# Side-chain changes in a minibinder for a RinA family phage transcriptional regulator

## The starting design

The starting design is a 71-residue minibinder with three helices, modelled against a phage transcriptional regulator of the RinA family.

Target sequence: MASKTIEKDKTFSDAEGKLYNYNSMKIELNSLKIDLEYLEIDYKGCKAISYADERTGQTNNISNTVENEVLAKERQIIDIENKIHKKERQIRKIENALELLKEEEKRLVSFRYFSNRKKAPSWLDVGEEIGYSDKKCRVMRNDIINKIKSLI

Starting binder sequence: SELLDEDEVSDAGKEAMEEYGLNVPLDIFTIAFDNVYEGANDEIYEDELPEFIEALRERILAMMAEEDAAQ

The predicted pose of the binder on its target:
């Protein structure tokens, strides 16, 4: 094997990784939003119980347990909200960058990166899908990634 | 020796990583494969496959180590 290989910079590889993970980001975002919705319902219930119990001058195990549960739910809410915001930012950056692409370039990205397959379609498969040779598709891929890598 | 197509080389690479006991995420495998395959000018003959798989393994291990360090 030749000792000199064509190296793509880390920014290029990072952009490809983000595209490969785009669909799972959207699925995870929806899952996080569902988790947050039900956690907020539980939090309101715990908070109401804690507020009702604070009339005693001596805490008991039930009161301490409810207060600890309120604090734990507050931490969980913050953690989930941070994950939601991070995923939303990542997804919006990708979607915004795709607006720079021509329709055939969007088709390449969708077929290569956004498939729900366990194996990425080969560049031969991409070529059959969009009507070019595998070598042309690799050139198009390089042009696409170089255009968007700084935006995502 | 016979010229292998991309799918044949990719399948051999995946099989080899499984034989090494590597649990390689799809994005890492695909990016590493493209890097090494394109470095060989998209042409791998049967007798070149062992060298290709070794280079692929090295690239995958480097990428996985970089990902672990970033977490």

The binder's second helix lies across the site. Toward one end, its Asp27, Thr30 and Ile31 gather around the target's Tyr20. Further along, its Asp34 and Glu38 face a basic cluster formed by the target's Lys8, Arg112, Arg138 and Arg141. The binder's first helix runs beside the target loop that carries Lys119 and Ser122.

All structures described here, and all gains, losses and ties, are computed rather than measured. Each variant is made from the running best, initially the starting design, and compared with it.

## L26I

Once L26I is introduced, the binder is predicted to bind more weakly. Leu26, in its second helix, rests against the target's Lys118 and Lys119, and isoleucine keeps both neighbours. The contacts alone do not explain the loss, though branching closer to the backbone may fit this loop less well. Leucine stays.

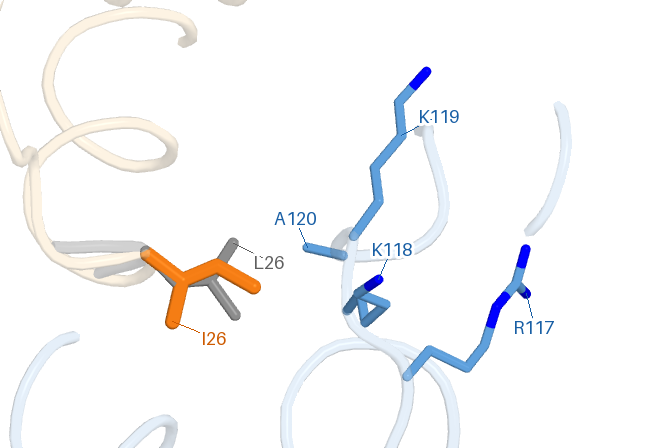
L26I is shown beside target residues Arg117 to Ala120, with the old side chain in gray, the new one in orange and the target's residues in blue. Here and below, any dashes link polar atoms that lie close in one sampled model; the description keeps to bonds found in a majority of the models.

## I31L

I'd call I31L a loser for predicted binding. Both side chains lie against the target's Glu16 and Tyr20 from the second helix, and the variant even adds a contact between binder Asp5 and target Leu124. With no lost contact to blame, a plausible inference is that isoleucine's shape suits this surface better, and it is retained.

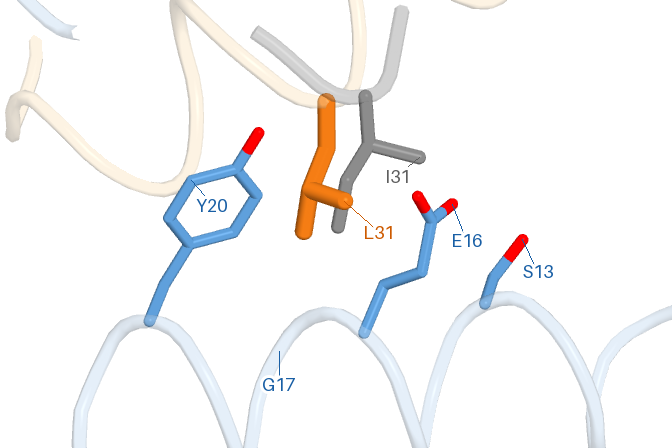
I31L is shown with the target's Ser13, Glu16, Gly17 and Tyr20.

## E38I

In the E38I variant, predicted recognition of the target is far poorer. The binder's Glu38 forms salt bridges with the target's Lys8, Arg138 and Arg141, whereas the isoleucine variant cannot be placed reliably on the target. A hydrocarbon offers these positive charges no partner, which probably accounts for the loss. The change is dropped.

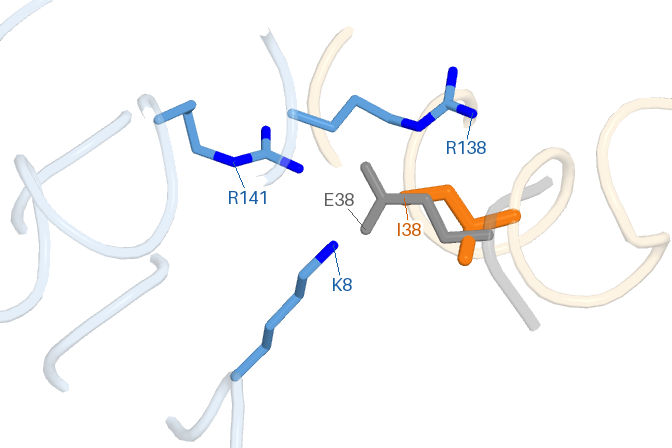
E38I is shown with the target's Lys8, Arg138 and Arg141.

## E38D

With E38D in place, the binder is expected to be weaker. Aspartate preserves the salt bridges to the target's Lys8, Arg138 and Arg141, but it is one methylene shorter and no longer nestles against Arg138. Charge repulsion near target Asp134 also shifts from binder Glu6 to binder Asp42. Reach appears to matter alongside charge, and glutamate stays.

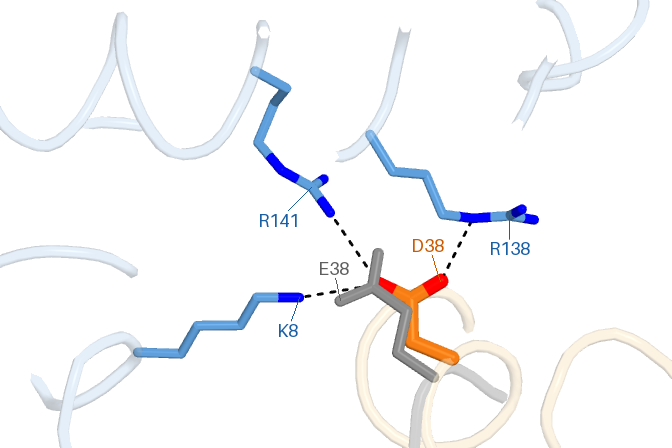
E38D appears among target residues Lys8, Arg138 and Arg141.

## E6D

I'd call E6D neutral for predicted binding. Glu6, in the binder's first helix, touches the target's Ser122, hydrogen bonds to the backbone of Trp123 and pairs with Arg138, despite lying near the acidic Asp134. Aspartate gives up the Ser122 and Trp123 contacts but keeps the salt bridge, while binder Asp7 is no longer close to the like charge of target Asp125. The charge may be what matters most here. The running best is unchanged.

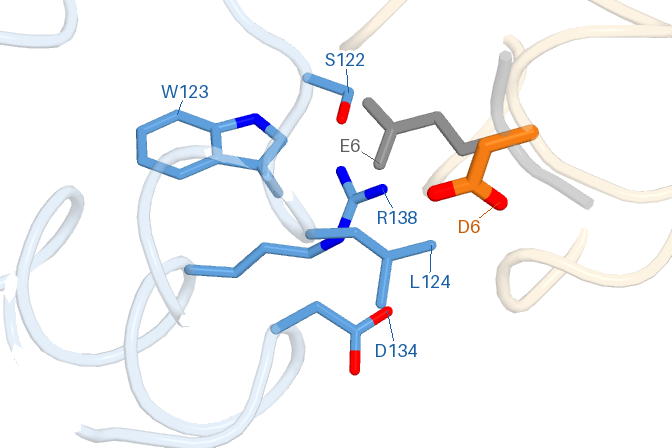
E6D is shown with the target's Ser122, Trp123, Leu124, Asp134 and Arg138.

## E6K

Modelled recognition is far poorer in the E6K variant. Lysine puts a positive charge where the binder's glutamate pairs with target Arg138, and no dependable bound arrangement emerges. Since the shorter acid is tolerated, charge reversal is the likely cause. Glu6 remains in the binder.

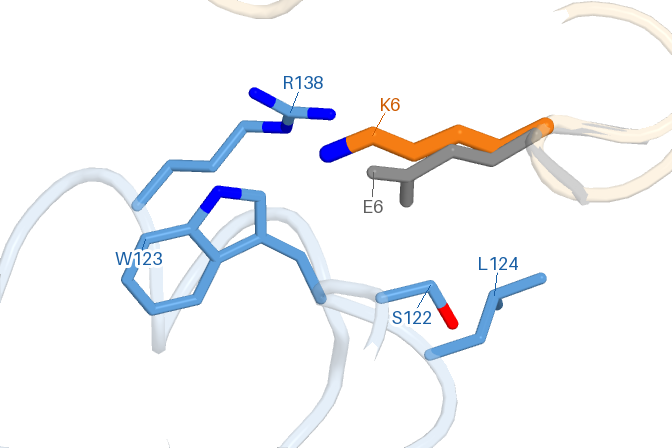
The E6K variant is laid onto the earlier design's pose, beside the target's Ser122, Trp123, Leu124 and Arg138.

## D34W

Once D34W is introduced, predicted binding becomes much weaker. The binder's Asp34 forms salt bridges with the target's Arg112, Arg138 and Arg141 and a hydrogen bond with Trp123, which presumably outweigh the nearby negative charge of target Glu16. With tryptophan, the binder's placement becomes uncertain. Lost charge and added bulk could both contribute, and the change is rejected.

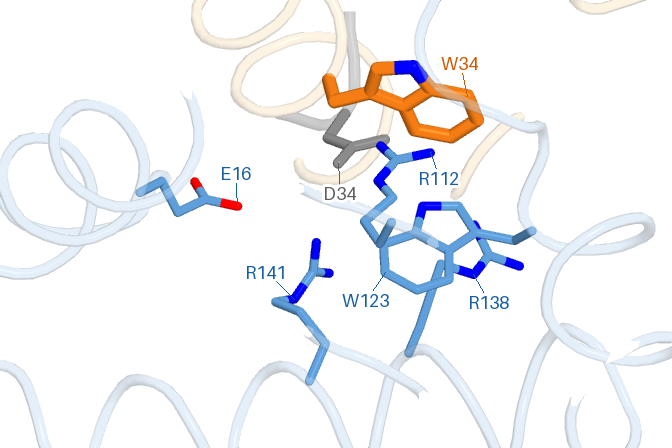
D34W is shown with the target's Glu16, Arg112, Trp123, Arg138 and Arg141.

## D42L

I'd call D42L a winner for predicted binding. Asp42, in the loop after the binder's second helix, touches target Arg138 and forms a salt bridge with it. Leucine gives up that bridge but lies against both Arg138 and the target's Lys135. Lysine and arginine have long hydrocarbon stems beneath their charged tips, and covering these may be worth more than supplying another acid to an arginine that already has partners. D42L is carried forward in the new running best.

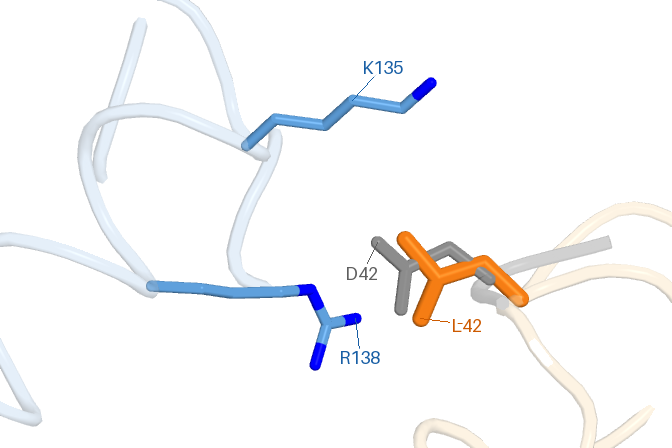
D42L is shown beside the target's Lys135 and Arg138.

## D27G

In the D27G variant, computed recognition is poorer. The binder's Asp27 leans on target Tyr20 and hydrogen bonds to target Asn21. Glycine loses the bond and only grazes the ring, and its flexibility may also make the second helix less stable. Aspartate is kept.

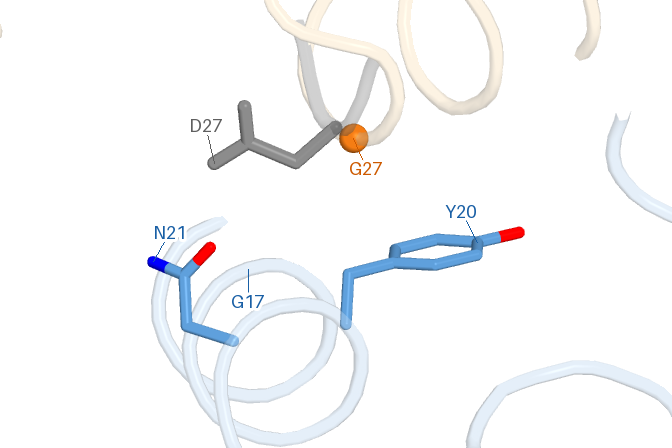
D27G is shown with the target's Gly17, Tyr20 and Asn21.

## D34M

With D34M, the binder is predicted to become far weaker. Methionine cannot reproduce aspartate's salt bridges to the target's arginines, and the modelled complex is unreliable. Because this slimmer, more flexible side chain suffers as tryptophan does, the missing carboxylate is a likelier explanation than bulk alone. The binder keeps Asp34.

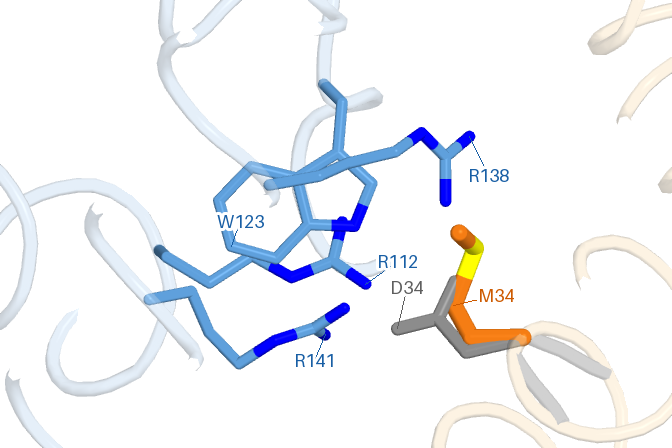
The D34M variant is laid onto the earlier design's pose, with the target's Arg112, Trp123, Arg138 and Arg141.

## D27S

I'd count D27S as a loss for predicted binding. Unlike glycine, serine maintains the contact with target Tyr20, yet it too lacks the hydrogen bond to target Asn21. Together, these variants suggest that touching the ring is not enough and that aspartate's polar contact is useful. The running best stands.

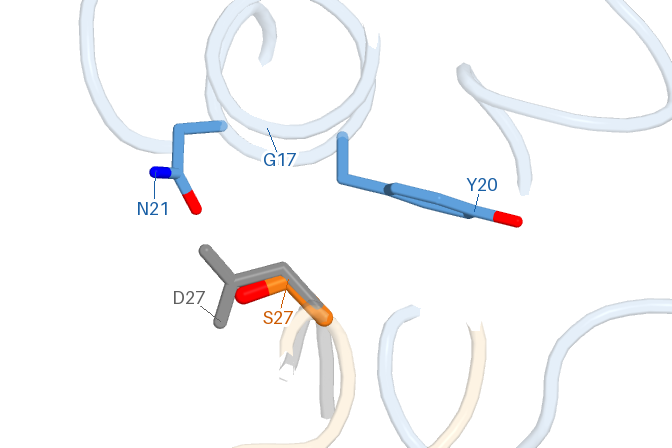
D27S appears beside target residues Gly17, Tyr20 and Asn21.

## E38Q

In the E38Q variant, recognition is predicted to be far poorer. Glutamine is nearly the size of glutamate but carries no charge. The salt bridges to target Arg138 and Arg141 give way to glancing contacts, and binder Asp34 also loses its bridge to target Arg112. This points to charge as the main requirement at position 38, with effects that may spread to neighbouring contacts. Glutamate is retained.

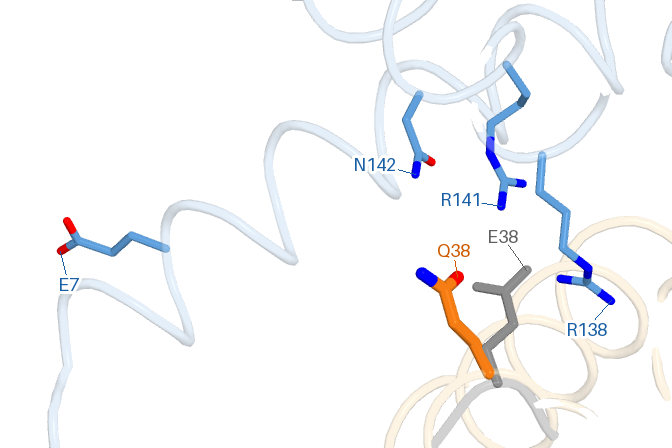
E38Q is shown with the target's Glu7, Arg138, Arg141 and Asn142.

## L42E

Once L42E is introduced, the binder is expected to hold the target less tightly. Glutamate restores a salt bridge from this loop to target Arg138 but loses leucine's contact with target Lys135. Both acids tried here fall behind leucine, supporting the inference that nonpolar contact is more useful at this position. Leucine stays.

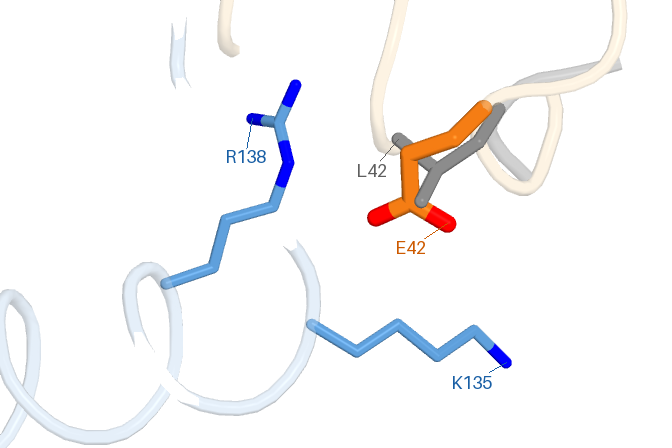
L42E is shown beside the target's Lys135 and Arg138.

## K14D

I'd call K14D a winner for modelled binding. Lys14, in the binder's first helix, lies against target Lys119, bringing like charges together, and aspartate turns that encounter into a salt bridge. Binder Ser10 gains a hydrogen bond to the same lysine. Hydrogen bonds seen in the starting design also return, from binder Glu6 to the target's Trp123 backbone and from binder Asp7 to target Ser122. Matching the charge seems to settle the helix against the target loop. K14D joins D42L in the running best.

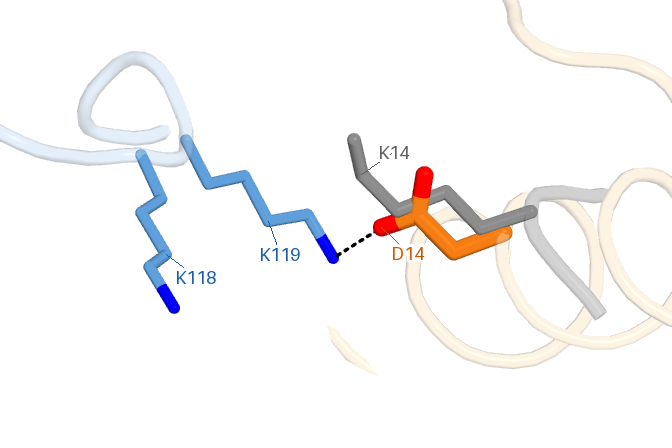
K14D is shown with the target's Lys118 and Lys119.

## D11N

In the D11N variant, predicted recognition remains intact. The salt bridge from the binder's first-helix Asp11 to target Lys119 becomes a hydrogen bond, and binder Asp14 gains close contact with that lysine. With Asp14 supplying a negative charge, a neutral polar group may suffice at position 11. There is no clear advantage, so the change is not carried forward.

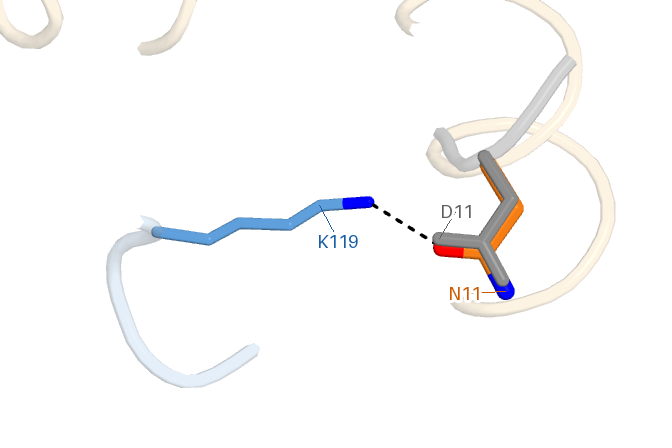
D11N is shown beside the target's Lys119.

## L26S

Once L26S is introduced, computed binding becomes far weaker. In the running best, Leu26 fits against the target's Tyr20, Lys118 and Lys119. The small, polar serine only brushes Lys118, and a contact between binder Val36 and target Thr5 disappears too. Read with L26I, this suggests that both nonpolar bulk and shape matter here. Leucine is kept.

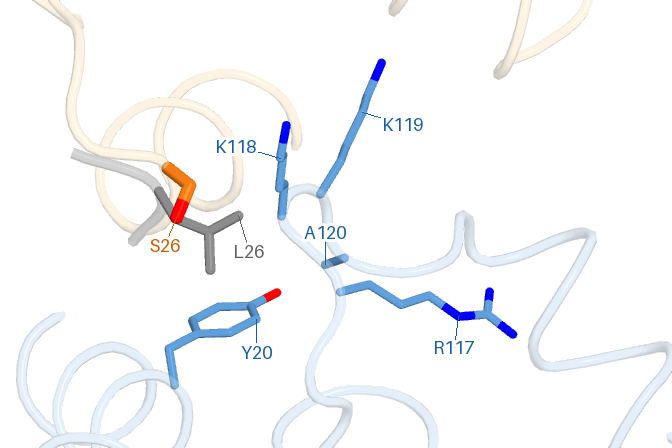
L26S is shown with the target's Tyr20 and Arg117 to Ala120.

## T30A

I'd count T30A as a gain for predicted binding. Threonine and alanine both touch target Tyr20, so the local contacts do not explain the result. Alanine favors helices and takes less room, which may let the binder seat more closely. Consistent with this, binder Asp5 and Glu6 now meet target Leu124, and binder Asp14 rests against target Lys119. T30A is carried forward.

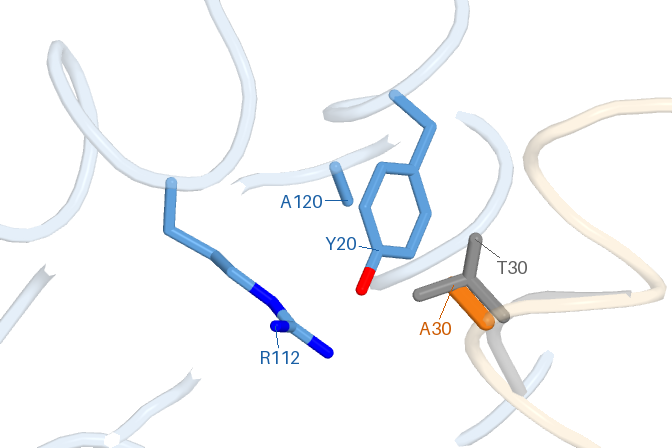
T30A is shown with the target's Tyr20, Arg112 and Ala120.

## D14Y

In the D14Y variant, modelled recognition is about the same. Tyrosine loses the salt bridge to target Lys119 but still lies against it, and binder Phe29 gains a contact with the same residue. Aromatic contact with the lysine may compensate for the lost charge pairing. The running best keeps Asp14.

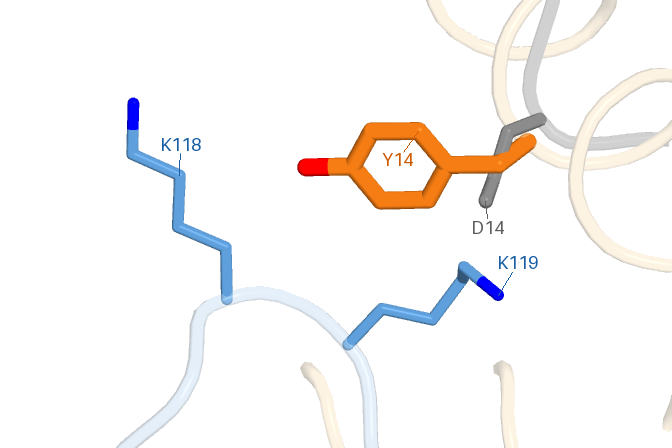
D14Y is shown with the target's Lys118 and Lys119.

## The final design: K14D+T30A+D42L

The best design overall is K14D+T30A+D42L. It is predicted to bind far better than the starting design, and its interface is modelled with confidence.

Final binder sequence: SELLDEDEVSDAGDEAMEEYGLNVPLDIFAIAFDNVYEGANLEIYEDELPEFIEALRERILAMMAEEDAAQ

Its model also includes contacts with the target's N-terminal segment. Binder Asn35 hydrogen bonds to the backbone of target Ile6, binder Arg59 pairs with target Glu7, and the binder's Ala40, Ile44 and Phe52 gather around target Met1. No variant tests these binder positions.

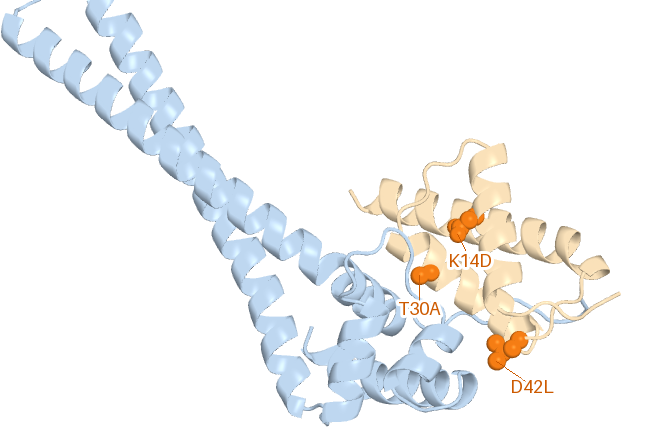
The whole final complex is shown with the target in pale blue, the binder in pale orange and the side chains changed by K14D+T30A+D42L as orange spheres.

## What this target wants from a binder

The predictions favor acidic side chains facing the target's arginines: aspartate at binder position 34, glutamate in preference to aspartate at 38, and either acid at 6. Around target Tyr20 and the neighbouring lysine loop, they favor the binder's Leu26 and Ile31 for nonpolar fit, Asp27 for its hydrogen bond, and the small Ala30 over threonine.

A basic surface does not call for an acid everywhere. At binder position 42, leucine against target Lys135 and Arg138 fares better than either acid. Beside target Lys119, binder position 14 accepts aspartate or tyrosine, and position 11 accepts asparagine when Asp14 is present.

The largest predicted penalties come from removing the charge at binder position 34 or 38, reversing it at 6, or shrinking Leu26 to serine. The predictions also disfavor lysine at 14, glycine or serine at 27, and the seemingly mild exchanges between leucine and isoleucine at 26 and 31.